# Mutations in a nanobody directed at PQQ synthesis protein C/D

The target is the bifunctional coenzyme PQQ synthesis protein C/D from Pseudonocardiaceae.

Target sequence: MAKPKLRTGVRLTYDRTRETHVLLFPEGVLVPNATAAAVLGLCDGEATVEEITASLGERYSGVRTQEVVALLEKLADRQVVRWT

Starting nanobody, numbered sequentially along the chain: EVQLVESGGGVVQPGRSLRLSCAASGFTFSDYDMHWVRQAPGKGLEWIGNIKEDGSTNYNPSLKSLVTISRDDSTNTLYLQMNSLRAEDTAIYYCARQNTYSSSLFDVATLSWGKGTLVTVSS

The predicted pose of the binder on its target:
Amino acid sequence: MAKPKLRTGVRLTYDRTRETHVLLFPEGVLVPNATAAAVLGLCDGEATVEEITASLGERYSGVRTQEVVALLEKLADRQVVRWT
Amino acid sequence: EVQLVESGGGVVQPGRSLRLSCAASGFTFSDYDMHWVRQAPGKGLEWIGNIKEDGSTNYNPSLKSLVTISRDDSTNTLYLQMNSLRAEDTAIYYCARQNTYSSSLFDVATLSWGKGTLVTVSS
Repeated sequence: MAKPKLRTGVRLTYDRTRETHVLLFPEGVLVPNATAAAVLGLCDGEATVEEITASLGERYSGVRTQEVVALLEKLADRQVVRWT
Repeated sequence: EVQLVESGGGVVQPGRSLRLSCAASGFTFSDYDMHWVRQAPGKGLEWIGNIKEDGSTNYNPSLKSLVTISRDDSTNTLYLQMNSLRAEDTAIYYCARQNTYSSSLFDVATLSWGKGTLVTVSS
């Protein structure tokens, strides 16, 4: 079962001035909305995609595993996340 | 594969002008908003500005009078013109492509940059 993990050198932070999350990585910067930031915050190499989806579902309605997978695949293509 | 290669950096005297280039390959350049960012030694990243696919530009207000961003879609090249250079403009300058991912639940904007080109402003 796939377990996403933020790649080494990636750091998620919160920009208080803009009131938004910012993710810094060696080749760039990524600005997620609140739901995407919540997913990134759970990418610790321990949680499965199903567990991440369940956790988001506690806070947001309409969360589907397929959308979480699609996001994570995009982030993996950008070398922000890797699968373990 | 997407590649961005910045060039035109070097050592330049204060008060001079410099034009940086960014050669883009591996994607349809004309479809993307492009940015310039820089990082001075020991400092964080500073956004310089962008140029959208339609040619419109936005600039960091602190730099607006000193820089001009342009693009040539026929040669897949992004440019940064810098005028009246100062020692504080010493930095690595990066060309960046903007990517946006959107779904009903998620929105993510990404800037991804190349290796950069060093500009040193020194007498």

Every structure and binding outcome here comes from computation rather than experiment.

## 1. Serine 112 to histidine

Ser112, in the binder's third complementarity-determining region (CDR3), only grazes target Glu27 and Gly28. Against the starting design, the histidine mutant's predicted binding is judged equivalent. The ring rests on target Phe25 and Arg78 to no evident benefit, and the starting design remains the current lead.

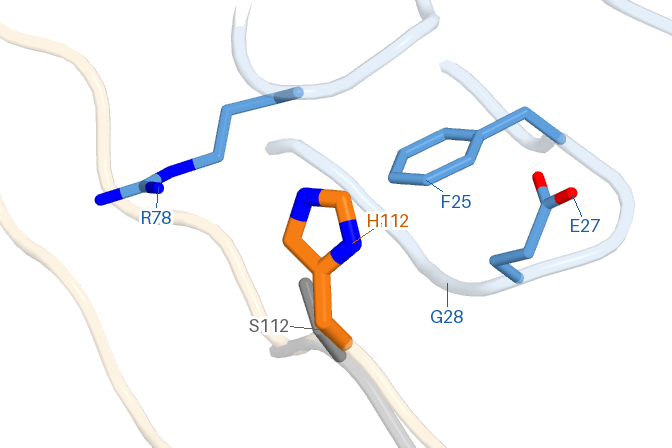
Serine 112 (gray) to histidine (orange), with target Phe25, Glu27, Gly28 and Arg78 in blue. In every panel, a dashed line is a polar contact in that particular model; some don't hold up in repeat predictions, and the text doesn't count them.

## 2. Alanine 109 to isoleucine

Ala109 of CDR3 shares a backbone hydrogen bond with Val31, in a target strand. Compared with the current lead, the binder carrying isoleucine shows a gain in predicted affinity, and the mutation is kept. The same bond persists and no new contact appears, so the contacts do not explain the gain.

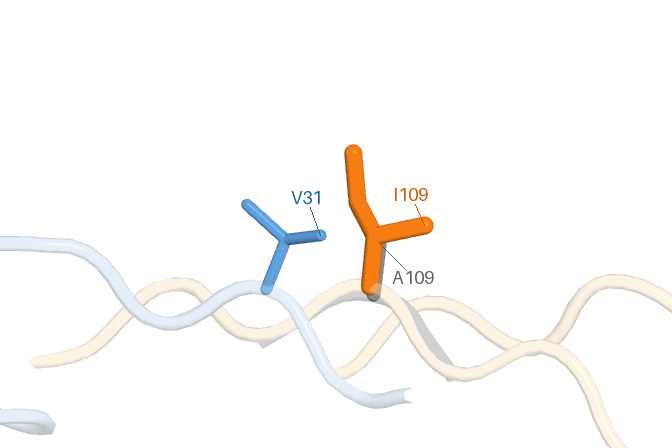
Alanine 109 to isoleucine, beside target Val31.

## 3. Phenylalanine 106 to threonine

Phe106 of CDR3 sits among the target's helices, touching Thr35, Ala36, Val39, Leu56, Glu67, Val68 and Leu71. With threonine, predicted binding goes down sharply, and no reliable bound arrangement emerges. A small, polar side chain probably leaves this largely hydrophobic pocket unfilled. Phe106 stays.

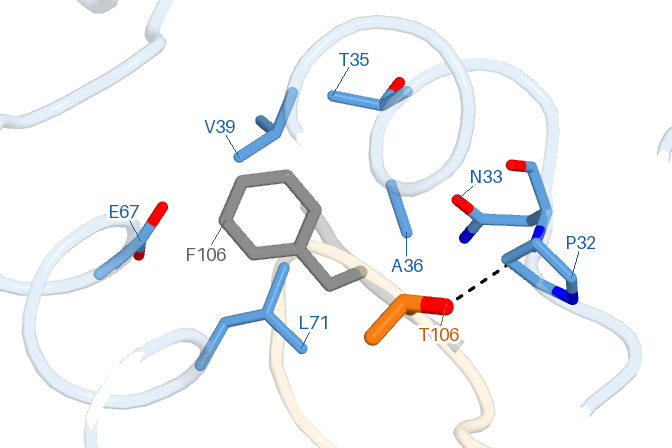
Phenylalanine 106 to threonine, with target residues including Thr35, Ala36, Val39 and Leu71.

## 4. Serine 112 to lysine

In the current lead, Ser112 brushes target Phe25, Glu27 and Gly28. The lysine mutant's modelled hold on the target is firmer, and it becomes the current lead. Lys112 lies against Phe25 and Glu27, while binder Val108 loses contact with target Pro32. Histidine also reaches Phe25, so the likelier advantage is a positive charge near the acidic Glu27, although no salt bridge is seen.

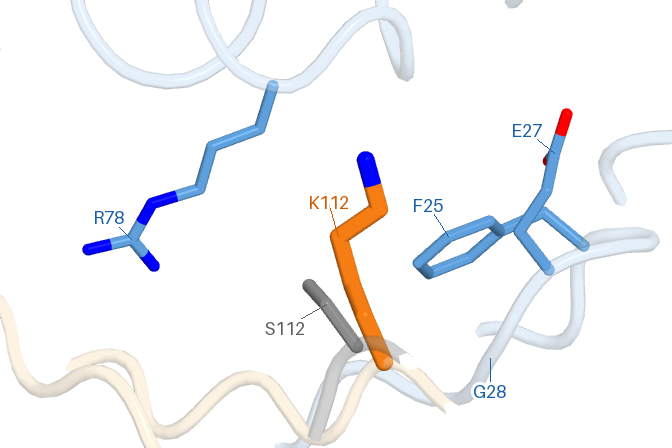
Serine 112 to lysine, with target Phe25, Glu27, Gly28 and Arg78.

## 5. Serine 103 to histidine

Ser103 of CDR3 makes only glancing contact with Glu67, on a target helix. Histidine makes predicted binding essentially no different and is not kept. It finds no lasting partner, which may explain the result, although binder Ser104, Asp107 and Val108 gain contacts with target Glu67, Asn33 and Pro32, respectively.

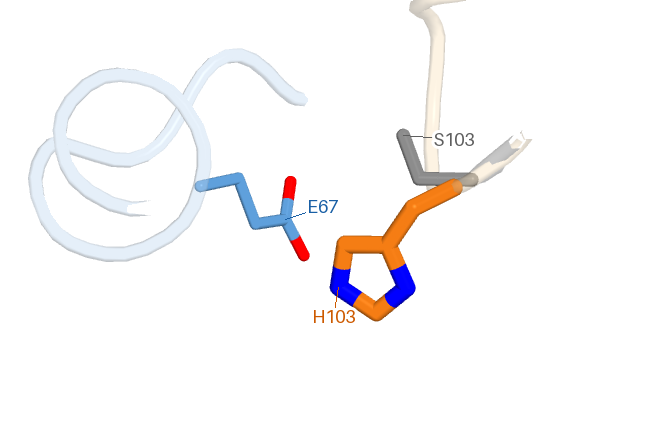
Serine 103 to histidine, near target Glu67.

## 6. Isoleucine 109 to valine

Binder Ile109 meets target Val31 backbone to backbone. Shortening it to valine renders the binder neither more nor less potent in predicted binding. The hydrogen bond survives, and isoleucine's extra carbon appears dispensable. The current lead is unchanged.

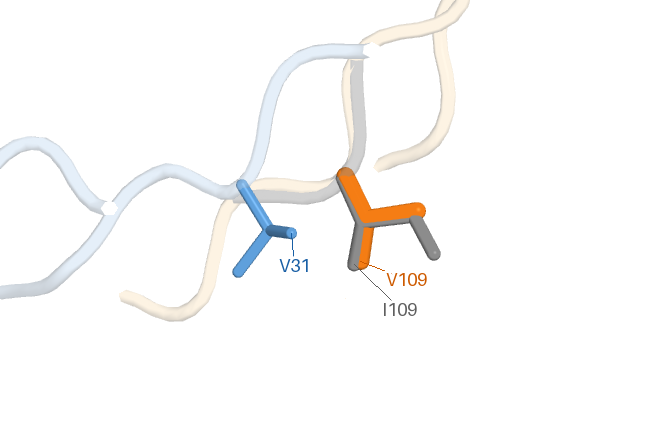
Isoleucine 109 to valine, beside target Val31.

## 7. Tyrosine 101 to arginine

Tyr101 of CDR3 leans on Leu71 and Lys74 of a target helix. Set against the current lead, the arginine mutant's predicted binding is judged far worse, and the binder cannot be placed with confidence. The mutation removes an aromatic ring and probably brings a positive charge unfavorably close to target Lys74 and Arg78. Tyrosine is retained.

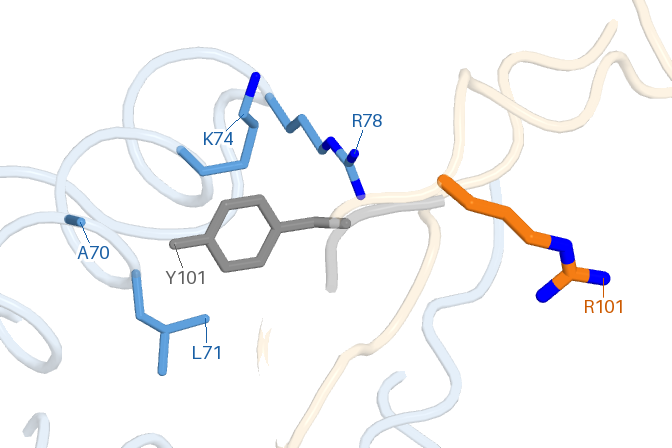
Tyrosine 101 to arginine, laid onto the earlier design's pose, with target Ala70, Leu71, Lys74 and Arg78.

## 8. Phenylalanine 106 to valine

The ring of binder Phe106 reaches Val39 and Leu56 in the target's helical pocket. Relative to the current lead, the binder carrying valine shows a large loss of predicted affinity and is set aside. No dependable model of the complex results. Valine is hydrophobic but presumably too short to span the pocket.

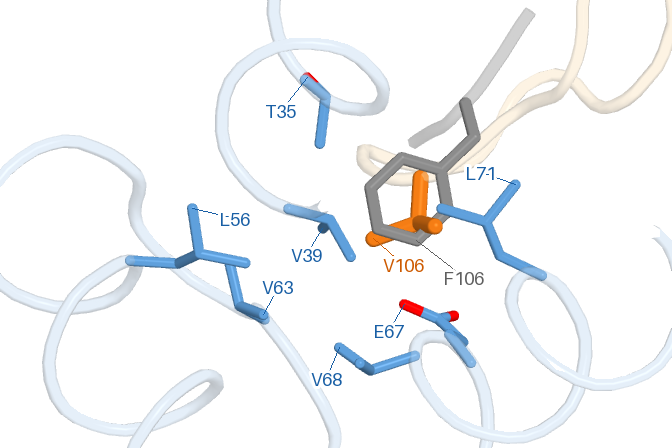
Phenylalanine 106 to valine, with target residues including Val39, Leu56, Val68 and Leu71.

## 9. Isoleucine 109 to methionine

This mutation puts an unbranched side chain on the binder residue that pairs with the backbone of target Val31. Predicted binding stays put, so Ile109 remains. Methionine keeps the hydrogen bond and also nestles against Val31. Since isoleucine, valine and methionine fare alike, nonpolar bulk beyond that of alanine may matter more than branching.

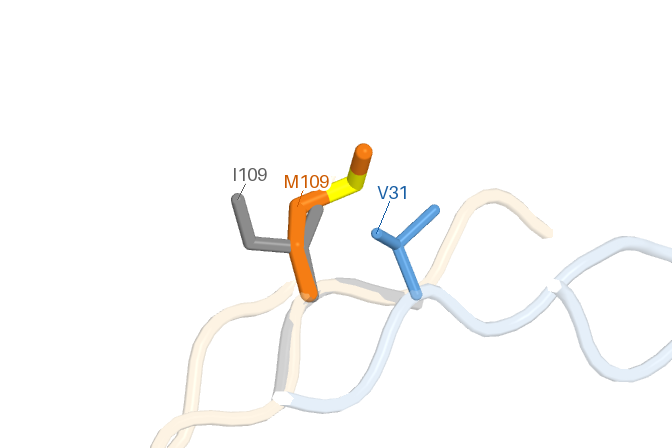
Isoleucine 109 to methionine, beside target Val31.

## 10. Phenylalanine 106 to serine

Binder Phe106 lies against nonpolar target residues such as Ala36, Val68 and Leu71. Judged against the current lead, the serine mutant's predicted hold is far looser, and it is dropped. Its position on the target is uncertain. A small hydroxyl side chain is unlikely to replace the ring's packing.

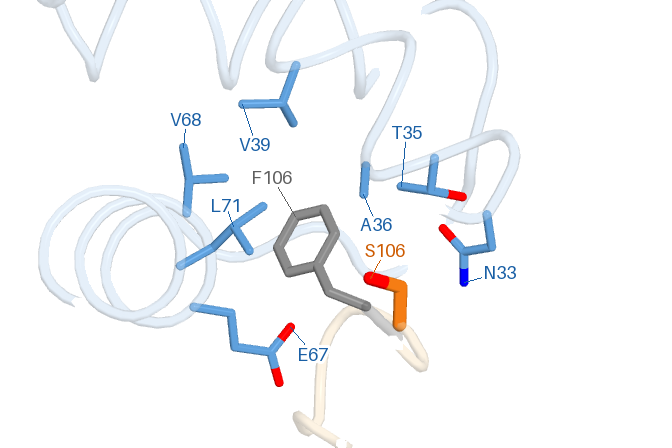
Phenylalanine 106 to serine, with target residues including Ala36, Val39, Val68 and Leu71.

## 11. Leucine 105 to histidine

Leu105 of CDR3 touches target Thr35 and Val63, and its backbone forms hydrogen bonds to Asn33 and Thr35. Histidine makes no real difference to predicted binding, and leucine stays.

His105 keeps those bonds, adds others to target Glu67 and the backbone of Ser61, and settles against Gly62, Val63 and Glu67. Binder Asp107 gains a hydrogen bond to target Asn33, but binder Ser104 loses its bond to Glu67, and position 105 gives up its packing against Thr35. Gains and losses plausibly cancel.

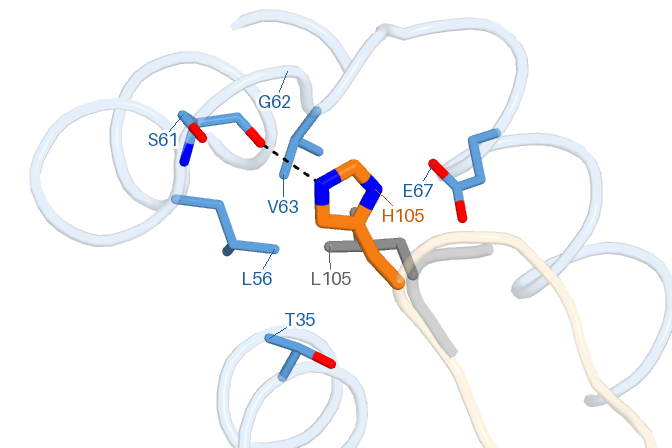
Leucine 105 to histidine, with target residues including Thr35, Ser61, Val63 and Glu67.

## 12. Aspartate 107 to glutamine

Asp107 of CDR3 rests against Asn33, in a target loop, and bonds to it through its backbone. Glutamine renders the binder far less potent in predicted binding and is rejected. No trustworthy complex is obtained. Lost charge or added length could be responsible, but the contacts of Asp107 do not settle which.

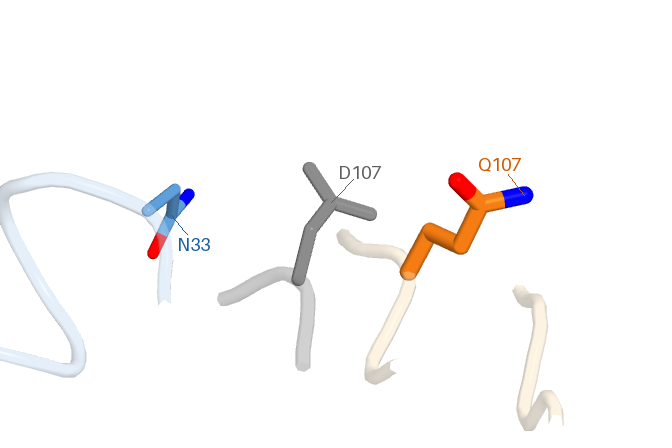
Aspartate 107 to glutamine, laid onto the earlier design's pose, with target Asn33.

## 13. Phenylalanine 106 to leucine

Binder Phe106 spans the target pocket, touching Val39 and Leu56 among others. The leucine mutant's computed binding is judged far worse than that of the current lead, which stands. Leu106 still meets target Thr35, Ala36, Glu67, Val68 and Leu71, but falls short of Val39 and Leu56, suggesting that the ring's reach matters. New contacts from binder Leu105 to target Gly62, and from binder Val108 to target Pro32 and Leu71, do not compensate.

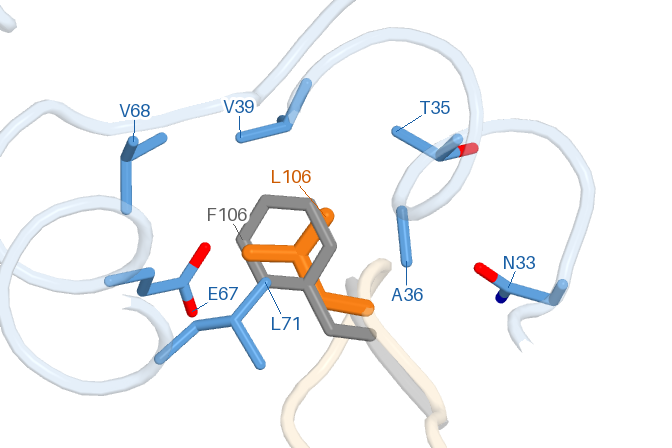
Phenylalanine 106 to leucine, with target residues including Thr35, Val39, Val68 and Leu71.

## 14. Phenylalanine 106 to histidine

Here an imidazole replaces the binder's phenyl ring among the target's helices. Compared with the current lead, this mutant shows a steep loss of predicted affinity and is discarded. Its binding mode is unresolved. Histidine is aromatic, but probably too small and polar for the pocket.

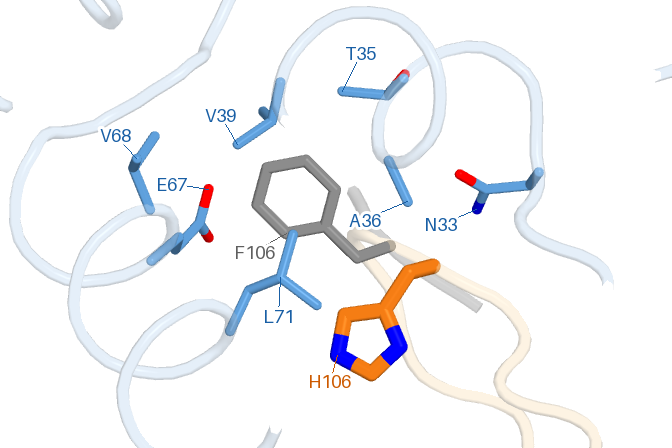
Phenylalanine 106 to histidine, with target residues including Ala36, Val39, Val68 and Leu71.

## 15. Threonine 110 to glutamate

Thr110 of CDR3 touches target Phe25 and Arg78, with a hydrogen bond to the latter. With glutamate, predicted binding goes up, and the mutant becomes the current lead. Glu110 forms a salt bridge with Arg78, the likely source of the gain. Binder positions 110 and 112 both lose their packing against Phe25, while binder Val108 regains target Pro32.

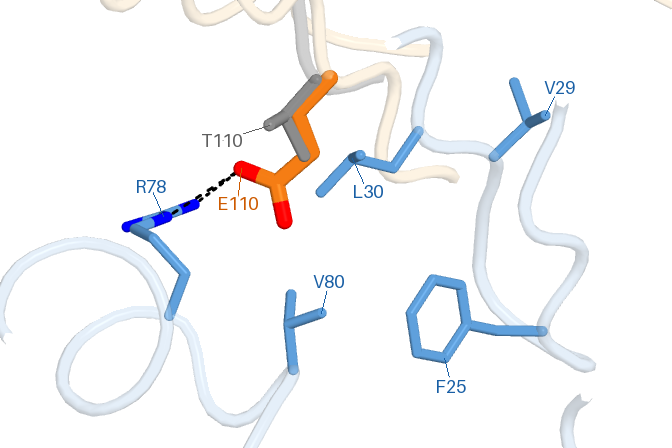
Threonine 110 to glutamate, with target Phe25, Val29, Leu30, Arg78 and Val80.

## 16. Phenylalanine 106 to histidine, alongside Glu110

The current lead now carries Glu110, and its Phe106 makes the same pocket contacts as before. The histidine mutant's modelled hold is far looser, again with no convincing placement on the target. The salt bridge apparently cannot offset a poorly filled pocket, and phenylalanine remains.

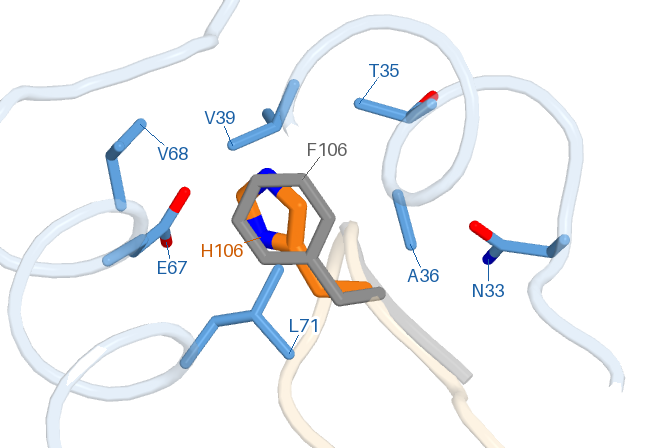
Phenylalanine 106 to histidine, with target residues including Thr35, Val39, Glu67 and Leu71.

## 17. Aspartate 107 to glutamate

This mutation lengthens binder Asp107, the partner of target Asn33, while preserving its charge. It makes predicted binding little different, and aspartate stays. Glu107 keeps the Asn33 contacts, and binder Ser103 now touches and hydrogen-bonds to target Glu67. The contrast with glutamine suggests that negative charge matters more than length, although no charged partner is apparent.

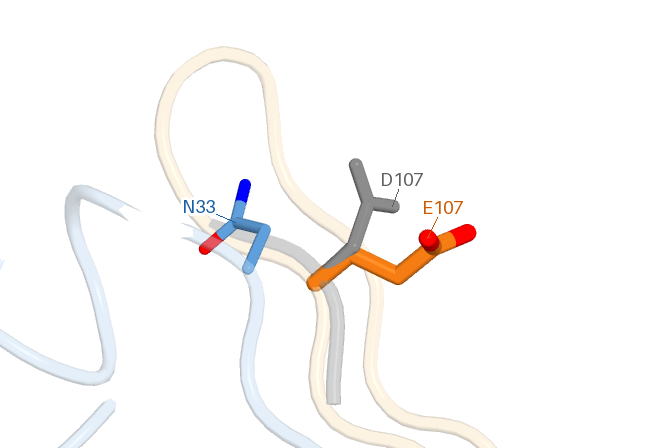
Aspartate 107 to glutamate, beside target Asn33.

## 18. Tyrosine 101 to phenylalanine

Binder Tyr101, lying on target Leu71 and Lys74, loses its hydroxyl in this mutant. The change is predicted to render the binder neither more nor less potent, and is not carried forward. Phe101 keeps both contacts and adds target Ala70, so the ring appears to be the useful part.

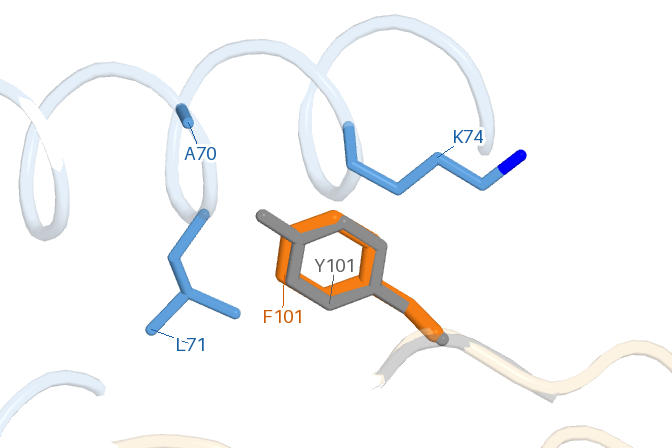
Tyrosine 101 to phenylalanine, with target Ala70, Leu71 and Lys74.

## The final design and what the target favors

The best design combines alanine 109 to isoleucine, threonine 110 to glutamate and serine 112 to lysine. Its predicted binding is far better than that of the start, and its interface is modelled with confidence.

Final sequence: EVQLVESGGGVVQPGRSLRLSCAASGFTFSDYDMHWVRQAPGKGLEWIGNIKEDGSTNYNPSLKSLVTISRDDSTNTLYLQMNSLRAEDTAIYYCARQNTYSSSLFDVIELKWGKGTLVTVSS

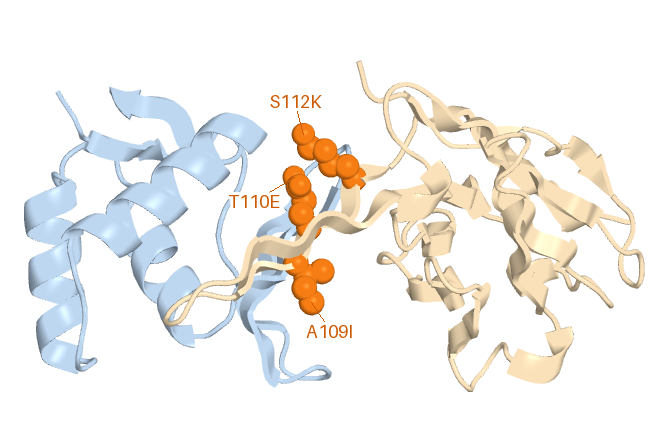
The final complex, with the target pale blue, the binder pale orange and the side chains that differ from the start as orange spheres.

The predictions favor a binder whose CDR3 fills the target's helical pocket with Phe106. They also favor an aromatic ring at binder position 101, against target Leu71 and Lys74, and an acidic residue at binder position 107. Backbone hydrogen bonds align the chains, joining binder Asp107, Ile109, Leu111 and framework Trp113 to target Asn33, Val31, Val29 and Glu27, respectively.

Along this stretch of the binder, the preferred side chains are isoleucine, valine or methionine at 109, glutamate at 110 to pair with target Arg78, and lysine at 112. The role of that lysine is less clear, since in the final model it lies near the like charge of Arg78. Binder positions 103 and 105 tolerate histidine without benefit. The changes to avoid, on these predictions, are arginine at 101, loss of the charge at 107 and, most consistently, a smaller or more polar side chain at 106.